A binder for this site on the DUF2288 domain-containing protein from Pseudomonadota had to cover a chemically mixed surface, where aromatic and aliphatic side chains lay among carboxylates, basic groups and histidines. Covering nonpolar groups releases ordered water, but covering polar ones costs hydrogen bonds unless the binder replaces them. All structures here were predictions, and every judgement of binding was computed from their interfaces rather than measured.

The target sequence was: MDSSQHIEIPTYDKLLGETARVSWAEIERMFAVGRVVEVAEPLDLIDVAQAFADDDKDRVRDWMQAGQVGHLADHNAARWAADNSLELWAVVVSPWVLVQERSKR

The starting minibinder, of 81 residues, was: NKTPRDVVFEAILRMAPSSKRSVREFVGTGKRILRDVRNSGLGRNSRRARELRAQARSLFRVAELILINIGVAEEEYRLRQ

Two binder helices formed the starting interface. The first ran from the target's Phe52, Val60 and Trp96 past Met64 and His71 to Asp74, while the second lay against the target's Glu28, Phe31 to Val33, Ala77 and Ala78. Each candidate was made from the running best and compared with it.

The first candidate, V8Y+V62R, replaced binder Val8, on the first helix against the target's Met64 and Trp96, and binder Val62, on the second against Ala77 and Ala78. It was predicted to bind far worse. No reliable complex emerged; either larger side chain may have crowded its site, but their effects could not be separated.

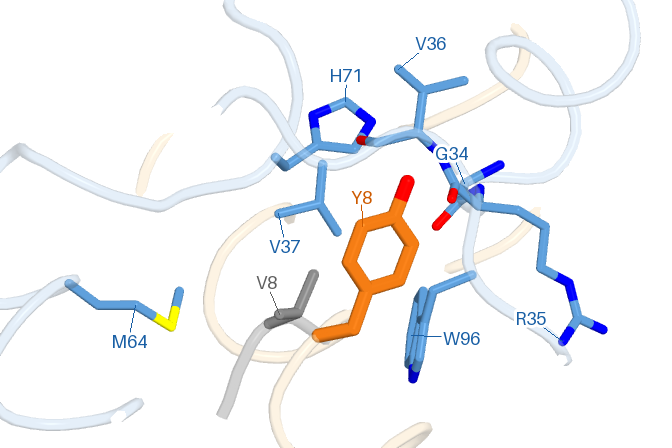
V8Y is laid onto the earlier pose, with the old side chain gray, the new one orange and target residues, including Met64, His71 and Trp96, blue. Each close-up shows one of several predicted models, with close polar atoms joined by dashes; only those that persist from model to model count as bonds in the text.

F26R changed a first-helix phenylalanine that rested on the target's Asp74 and Ala78. The substitution was expected to reduce affinity greatly, and the binder could no longer be placed with confidence. Although arginine can pair with aspartate, a flexible cation was probably a poor replacement for the ring's nonpolar face.

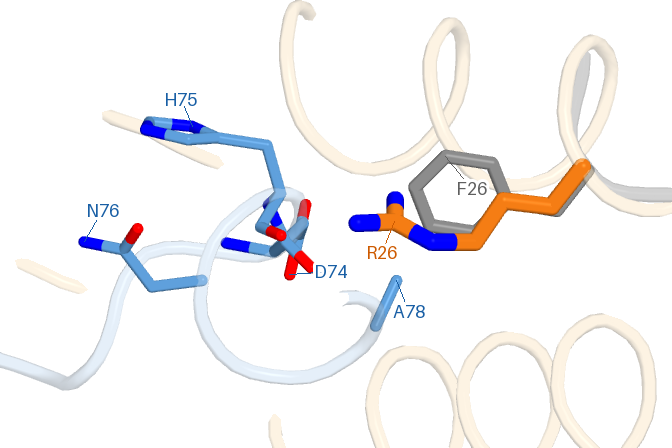
F26R is laid onto the earlier pose beside target Asp74, His75 and Ala78.

In I12L, the first-helix isoleucine touching the target's His71 gave way to its isomer. This candidate was predicted to bind far better and became the running best. The binder shifted, bringing Leu12 onto target Met64, Arg5 from target Trp96 to Asp55, and both Ser18 and the Ser19 backbone into hydrogen bonds with target Asp74. Binder Pro4 left the target's Phe52 and Val60. Moving the side-chain branch outward may have let the whole helix settle differently.

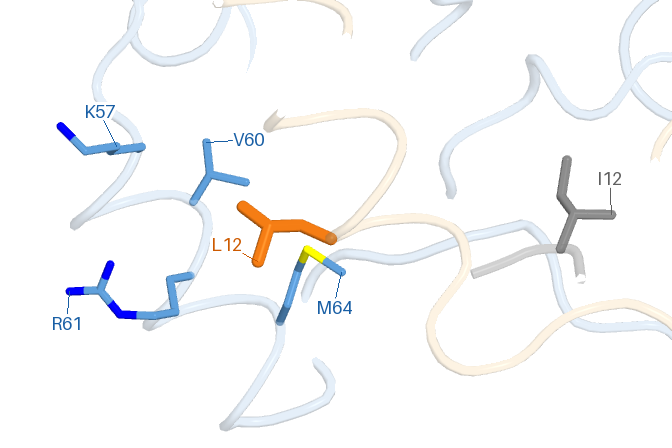
I12L is shown near target Val60, Arg61 and Met64, with the old binder laid onto the new pose.

R5K+L65S altered binder Arg5, now against target Asp55, and Leu65, which reached from the second helix to the target's Trp24, Glu28, Phe31 and Ala32. Far worse binding was predicted, with no dependable pose. Trading a well-packed leucine for a small polar residue seemed the likelier cause, though the more conservative lysine was not tested alone.

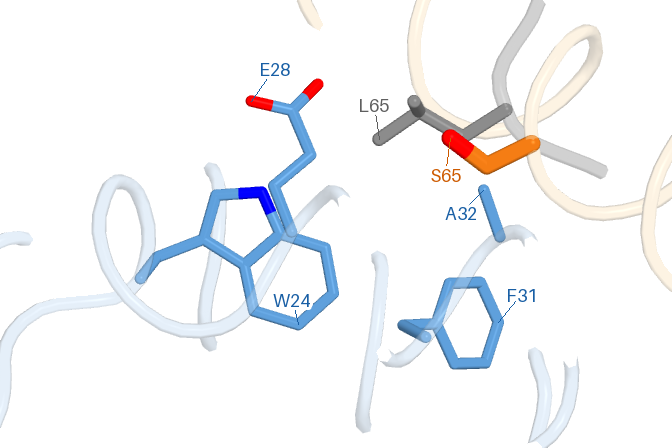
L65S is shown with target Trp24, Glu28, Phe31 and Ala32.

P4I replaced the proline near the start of the first helix, which by then had no stable contact with the target. It was expected to enhance affinity and was carried forward with I12L. Ile4 lay among the target's Phe52, Asp55, Asp56, Lys57 and Val60. The pose moved again, returning binder Arg5 and Val8 to target Trp96 and Leu12 from target Met64 to His71, while binder Ser18 lost its hydrogen bond. The larger aliphatic group probably anchored this end of the helix.

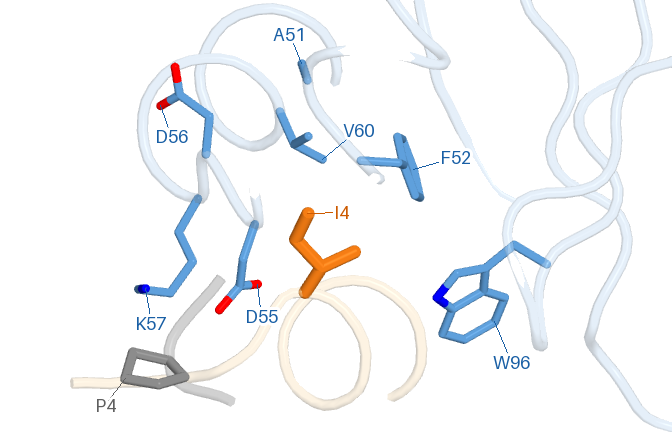
P4I is shown among target Phe52, Asp55, Lys57 and Val60, with the old binder laid onto the new pose.

S22Y+R61Y involved two polar contacts: a hydrogen bond from first-helix Ser22 to target Asp74, and a salt bridge from the binder's second-helix Arg61 to target Glu28. The pair was predicted to bind far worse. With no trustworthy structure, the loss of these interactions could not be distinguished from crowding by the rings.

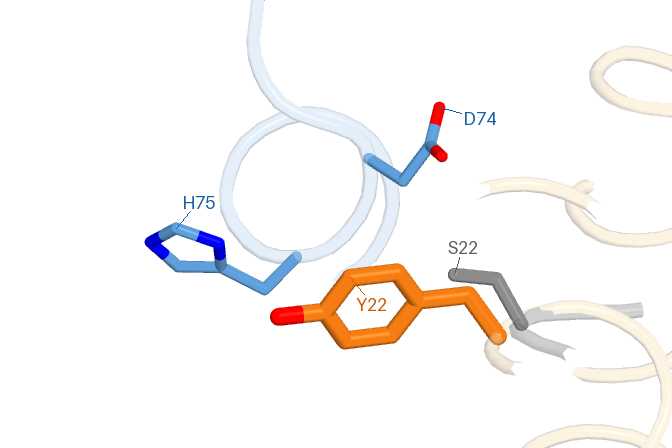
S22Y is shown beside target Asp74 and His75.

L65A shortened the binder leucine that contacted the target's Trp24, Glu28, Phe31 and Ala32. A reduction in affinity was expected. Ala65 reached only Phe31 and Ala32, and binder Asn69 lost a hydrogen bond to the target's Ala32 backbone, suggesting that a methyl group covered too little of this patch.

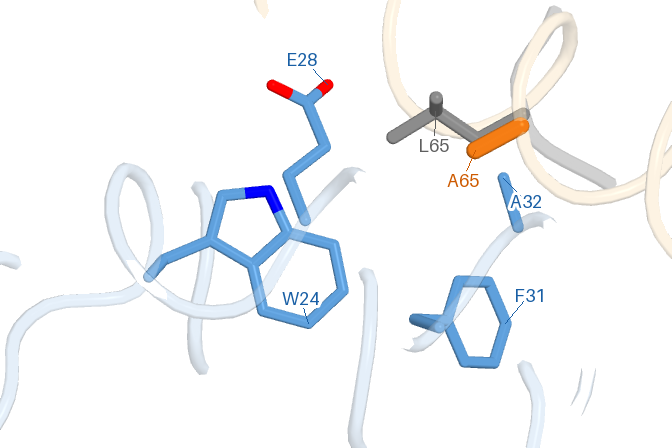
L65A is shown against target Trp24, Glu28, Phe31 and Ala32.

F26W+S58Y enlarged binder Phe26, against target Asp74 and Ala78, and second-helix Ser58, which only grazed target Ala81 and Ala82. This candidate was predicted to bind far worse and gave no credible pose. Aromatic character at position 26 may not have sufficed without the right shape, although the tyrosine could equally have been responsible.

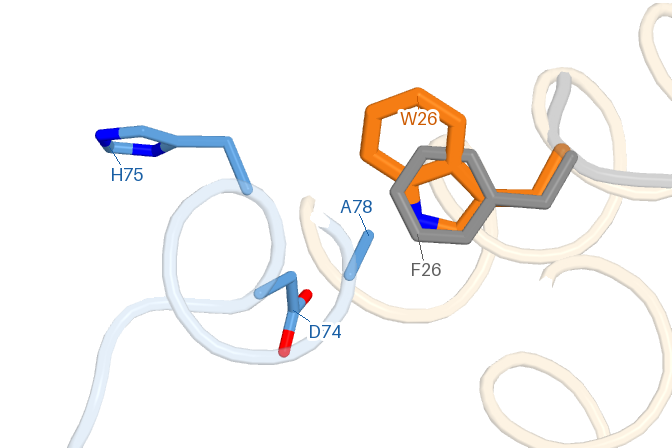
F26W is shown with target Asp74, His75 and Ala78.

S22F changed only the binder serine that touched and hydrogen-bonded to target Asp74. It was expected to reduce affinity sharply, and the binding geometry became uncertain. A ring at this position was thus enough to upset the prediction, plausibly because there was little room beside the carboxylate.

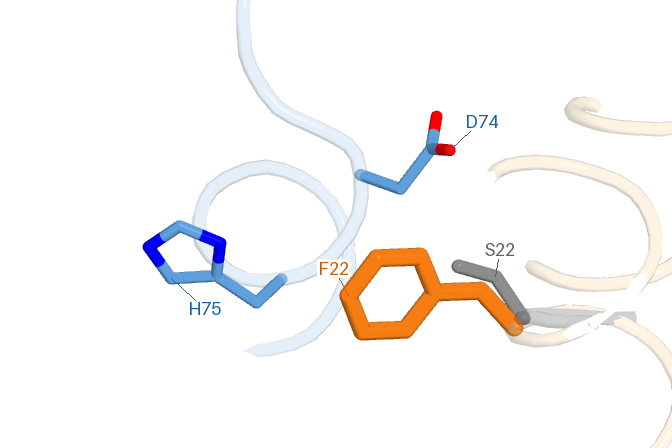
S22F is shown next to target Asp74 and His75.

V62W+L65W placed tryptophans on the second helix, where Val62 met target Ala77 and Ala78 and Leu65 met the patch around target Phe31. The prediction was for far worse binding, without a well-defined complex. Two indoles about a turn apart probably exceeded the available space, though neither could be blamed individually.

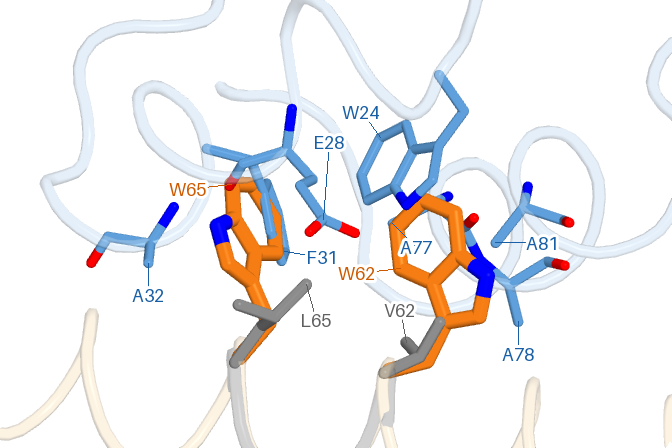
V62W+L65W is laid onto the earlier pose near target Trp24, Phe31, Ala77 and Ala78.

V7I+V8M changed neighbours on the first helix: Val7 brushed the target's Arg61 and Met64, and Val8 now lay on the target's Phe52 and Trp96. Together they were expected to enhance affinity greatly, and both joined the running best. Ile7 contacted target Lys57 and Met64, while Met8 spanned target Met64, His71 and Trp96 and made a backbone hydrogen bond with His71. Methionine's long, flexible, nonpolar chain plausibly suited this space, although this comparison could not apportion the gain.

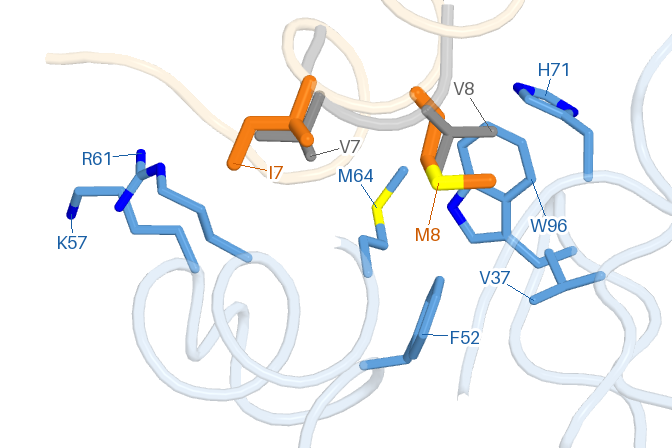
V7I+V8M is shown with target Lys57, Met64, His71 and Trp96.

I7V+S22D restored valine where binder Ile7 met target Lys57 and Met64, and replaced the serine bonded to target Asp74. Predicted binding was about the same, so the running best stood. Val7 made only glancing contact, binder Arg5 left target Trp96, and Asp22 stayed against Asp74 despite their like charges. Unless the two effects cancelled, size mattered more than the hydrogen bond at position 22, and Met8 had supplied most of the preceding gain.

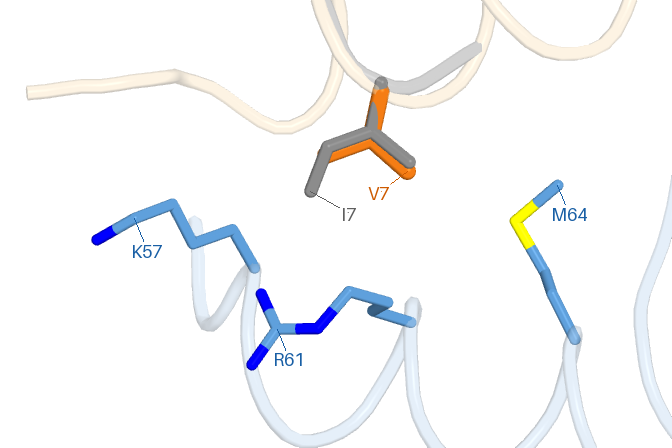
I7V is shown near target Lys57, Arg61 and Met64.

I7E+V72W replaced the same isoleucine, beside target Lys57 and Met64, and second-helix Val72, which touched target Val33. The candidate was predicted to bind worse. Glu7 formed a salt bridge with the target's Arg61 and Trp72 remained on Val33, but binder Asn69 lost a hydrogen bond to the target's Ala32 backbone. The ion pair may not have repaid the lost packing, or the indole may have disturbed the second helix.

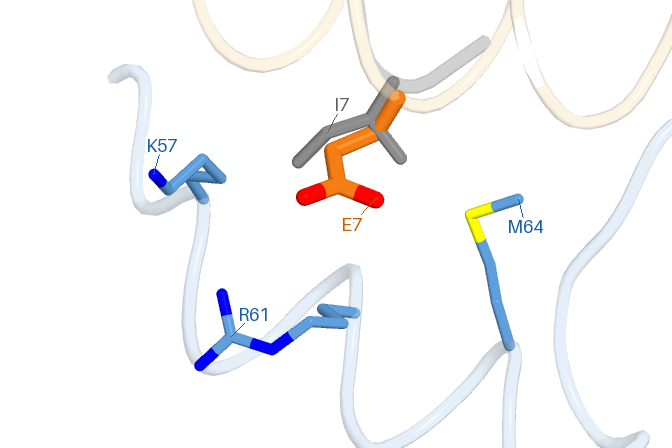
I7E is shown with target Lys57, Arg61 and Met64.

I4V+S58R trimmed binder Ile4, in the patch bounded by target Phe52 and Val60, and lengthened Ser58, at the fringe of target Ala81 and Ala82. Affinity was expected to remain similar, and neither substitution was kept. Val4 retained its target partners except Asp56, and Arg58 still scarcely reached the target. Elsewhere, binder Met8 gained target Phe52, Val62 lost target Ala77, and binder Arg61 approached the like-charged target Arg29. A smaller branched residue apparently sufficed at position 4.

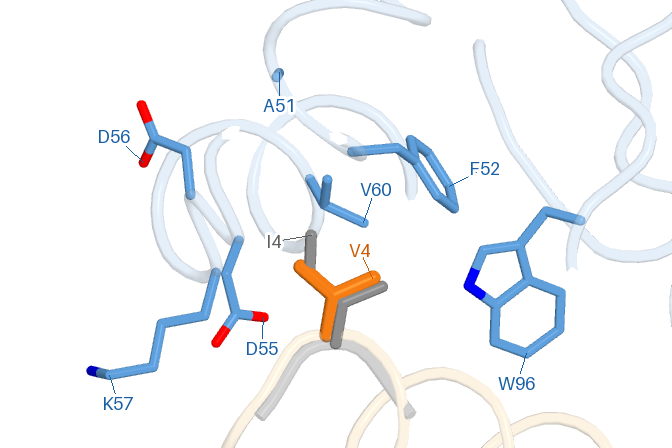
I4V is shown among target Phe52, Asp55, Lys57 and Val60.

T3S+E25S altered binder Thr3, a loop residue in light contact with target Asp55, and first-helix Glu25, hydrogen-bonded to target His75. It was predicted to bind about as well as the running best and was not carried forward. Ser3 skimmed target Asp55 and Lys57, while Ser25 made no lasting contact, so the histidine bond probably contributed little.

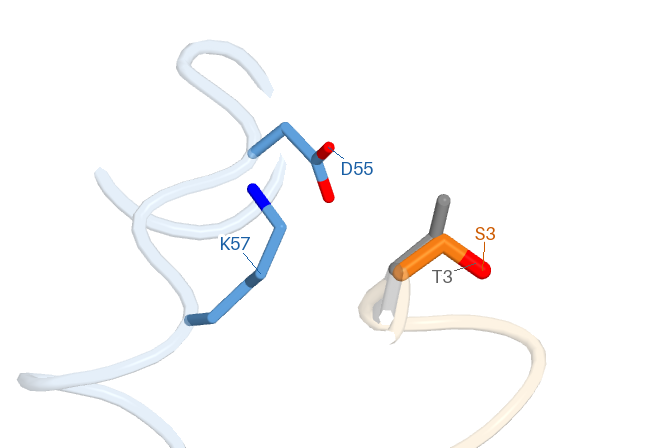
T3S is shown beside target Asp55 and Lys57.

M8E put a carboxylate where the binder's methionine lay against target Met64, His71 and Trp96. A large reduction in affinity was expected. Glu8 hydrogen-bonded to the His71 backbone and still touched His71 and Trp96, but lost Met64. Binder Val72 also left target Val33, although Ile4 and Leu65 gained target Trp96 and Trp24, respectively. Stripping water from a charge in these largely nonpolar surroundings probably cost more than the hydrogen bond returned.

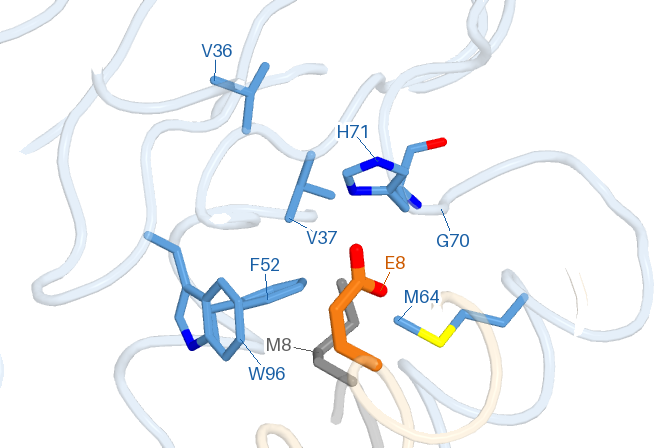
M8E is shown with target Phe52, Met64, His71 and Trp96.

L65P replaced the second-helix leucine, which in the running best touched target Glu28, Phe31 and Ala32. This candidate was predicted to bind worse. Pro65 kept the same partners and binder Val62 gained target Ala81, so the contacts did not explain the result. Proline's shorter reach and missing amide hydrogen may have compromised the packing and the helix.

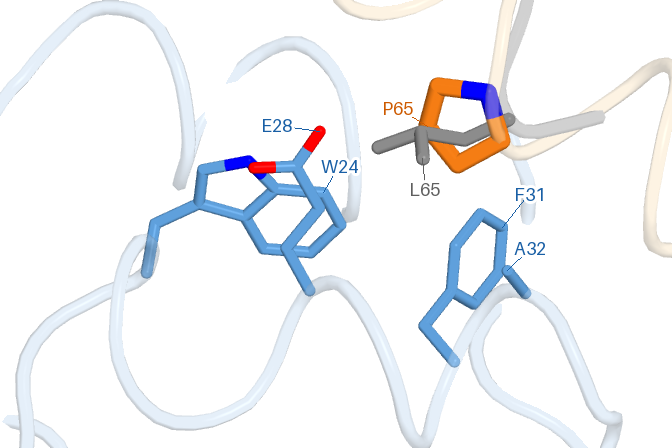
L65P is shown against target Trp24, Glu28, Phe31 and Ala32.

The best design overall carried P4I+V7I+V8M+I12L. It had a confidently modelled interface and was predicted to bind far better than the start.

Its sequence was: NKTIRDIMFEALLRMAPSSKRSVREFVGTGKRILRDVRNSGLGRNSRRARELRAQARSLFRVAELILINIGVAEEEYRLRQ

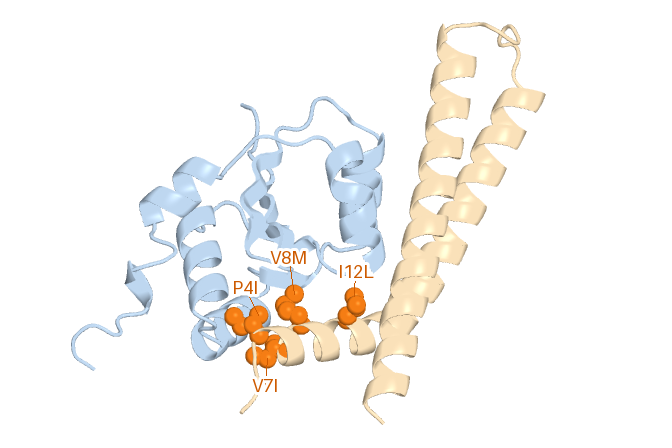
The final complex is shown with the target pale blue, the binder pale orange and the side chains that differ from the start as orange spheres.

The predictions favored aliphatic or thioether side chains early in the binder's first helix: isoleucine or valine at position 4 against target Phe52 and Val60, methionine at 8 among target Met64, His71 and Trp96, and leucine at 12 beside His71. Position 7 appeared to accept isoleucine or valine. Near target Asp74, they favored a small residue at binder position 22 and phenylalanine at 26. On the second helix, leucine was preferred at 65 over target Phe31 and Ala32, accompanied by compact Val62 and by Asn69, which hydrogen-bonded to the target backbone but was never varied. Binder positions 3, 25 and 58 tolerated some polar substitutions. The predictions disfavored glutamate at 8, arginine at 26, aromatic rings at 22, and alanine or proline at 65, and every candidate that introduced a new aromatic side chain, alone or in a pair, was expected to lose affinity.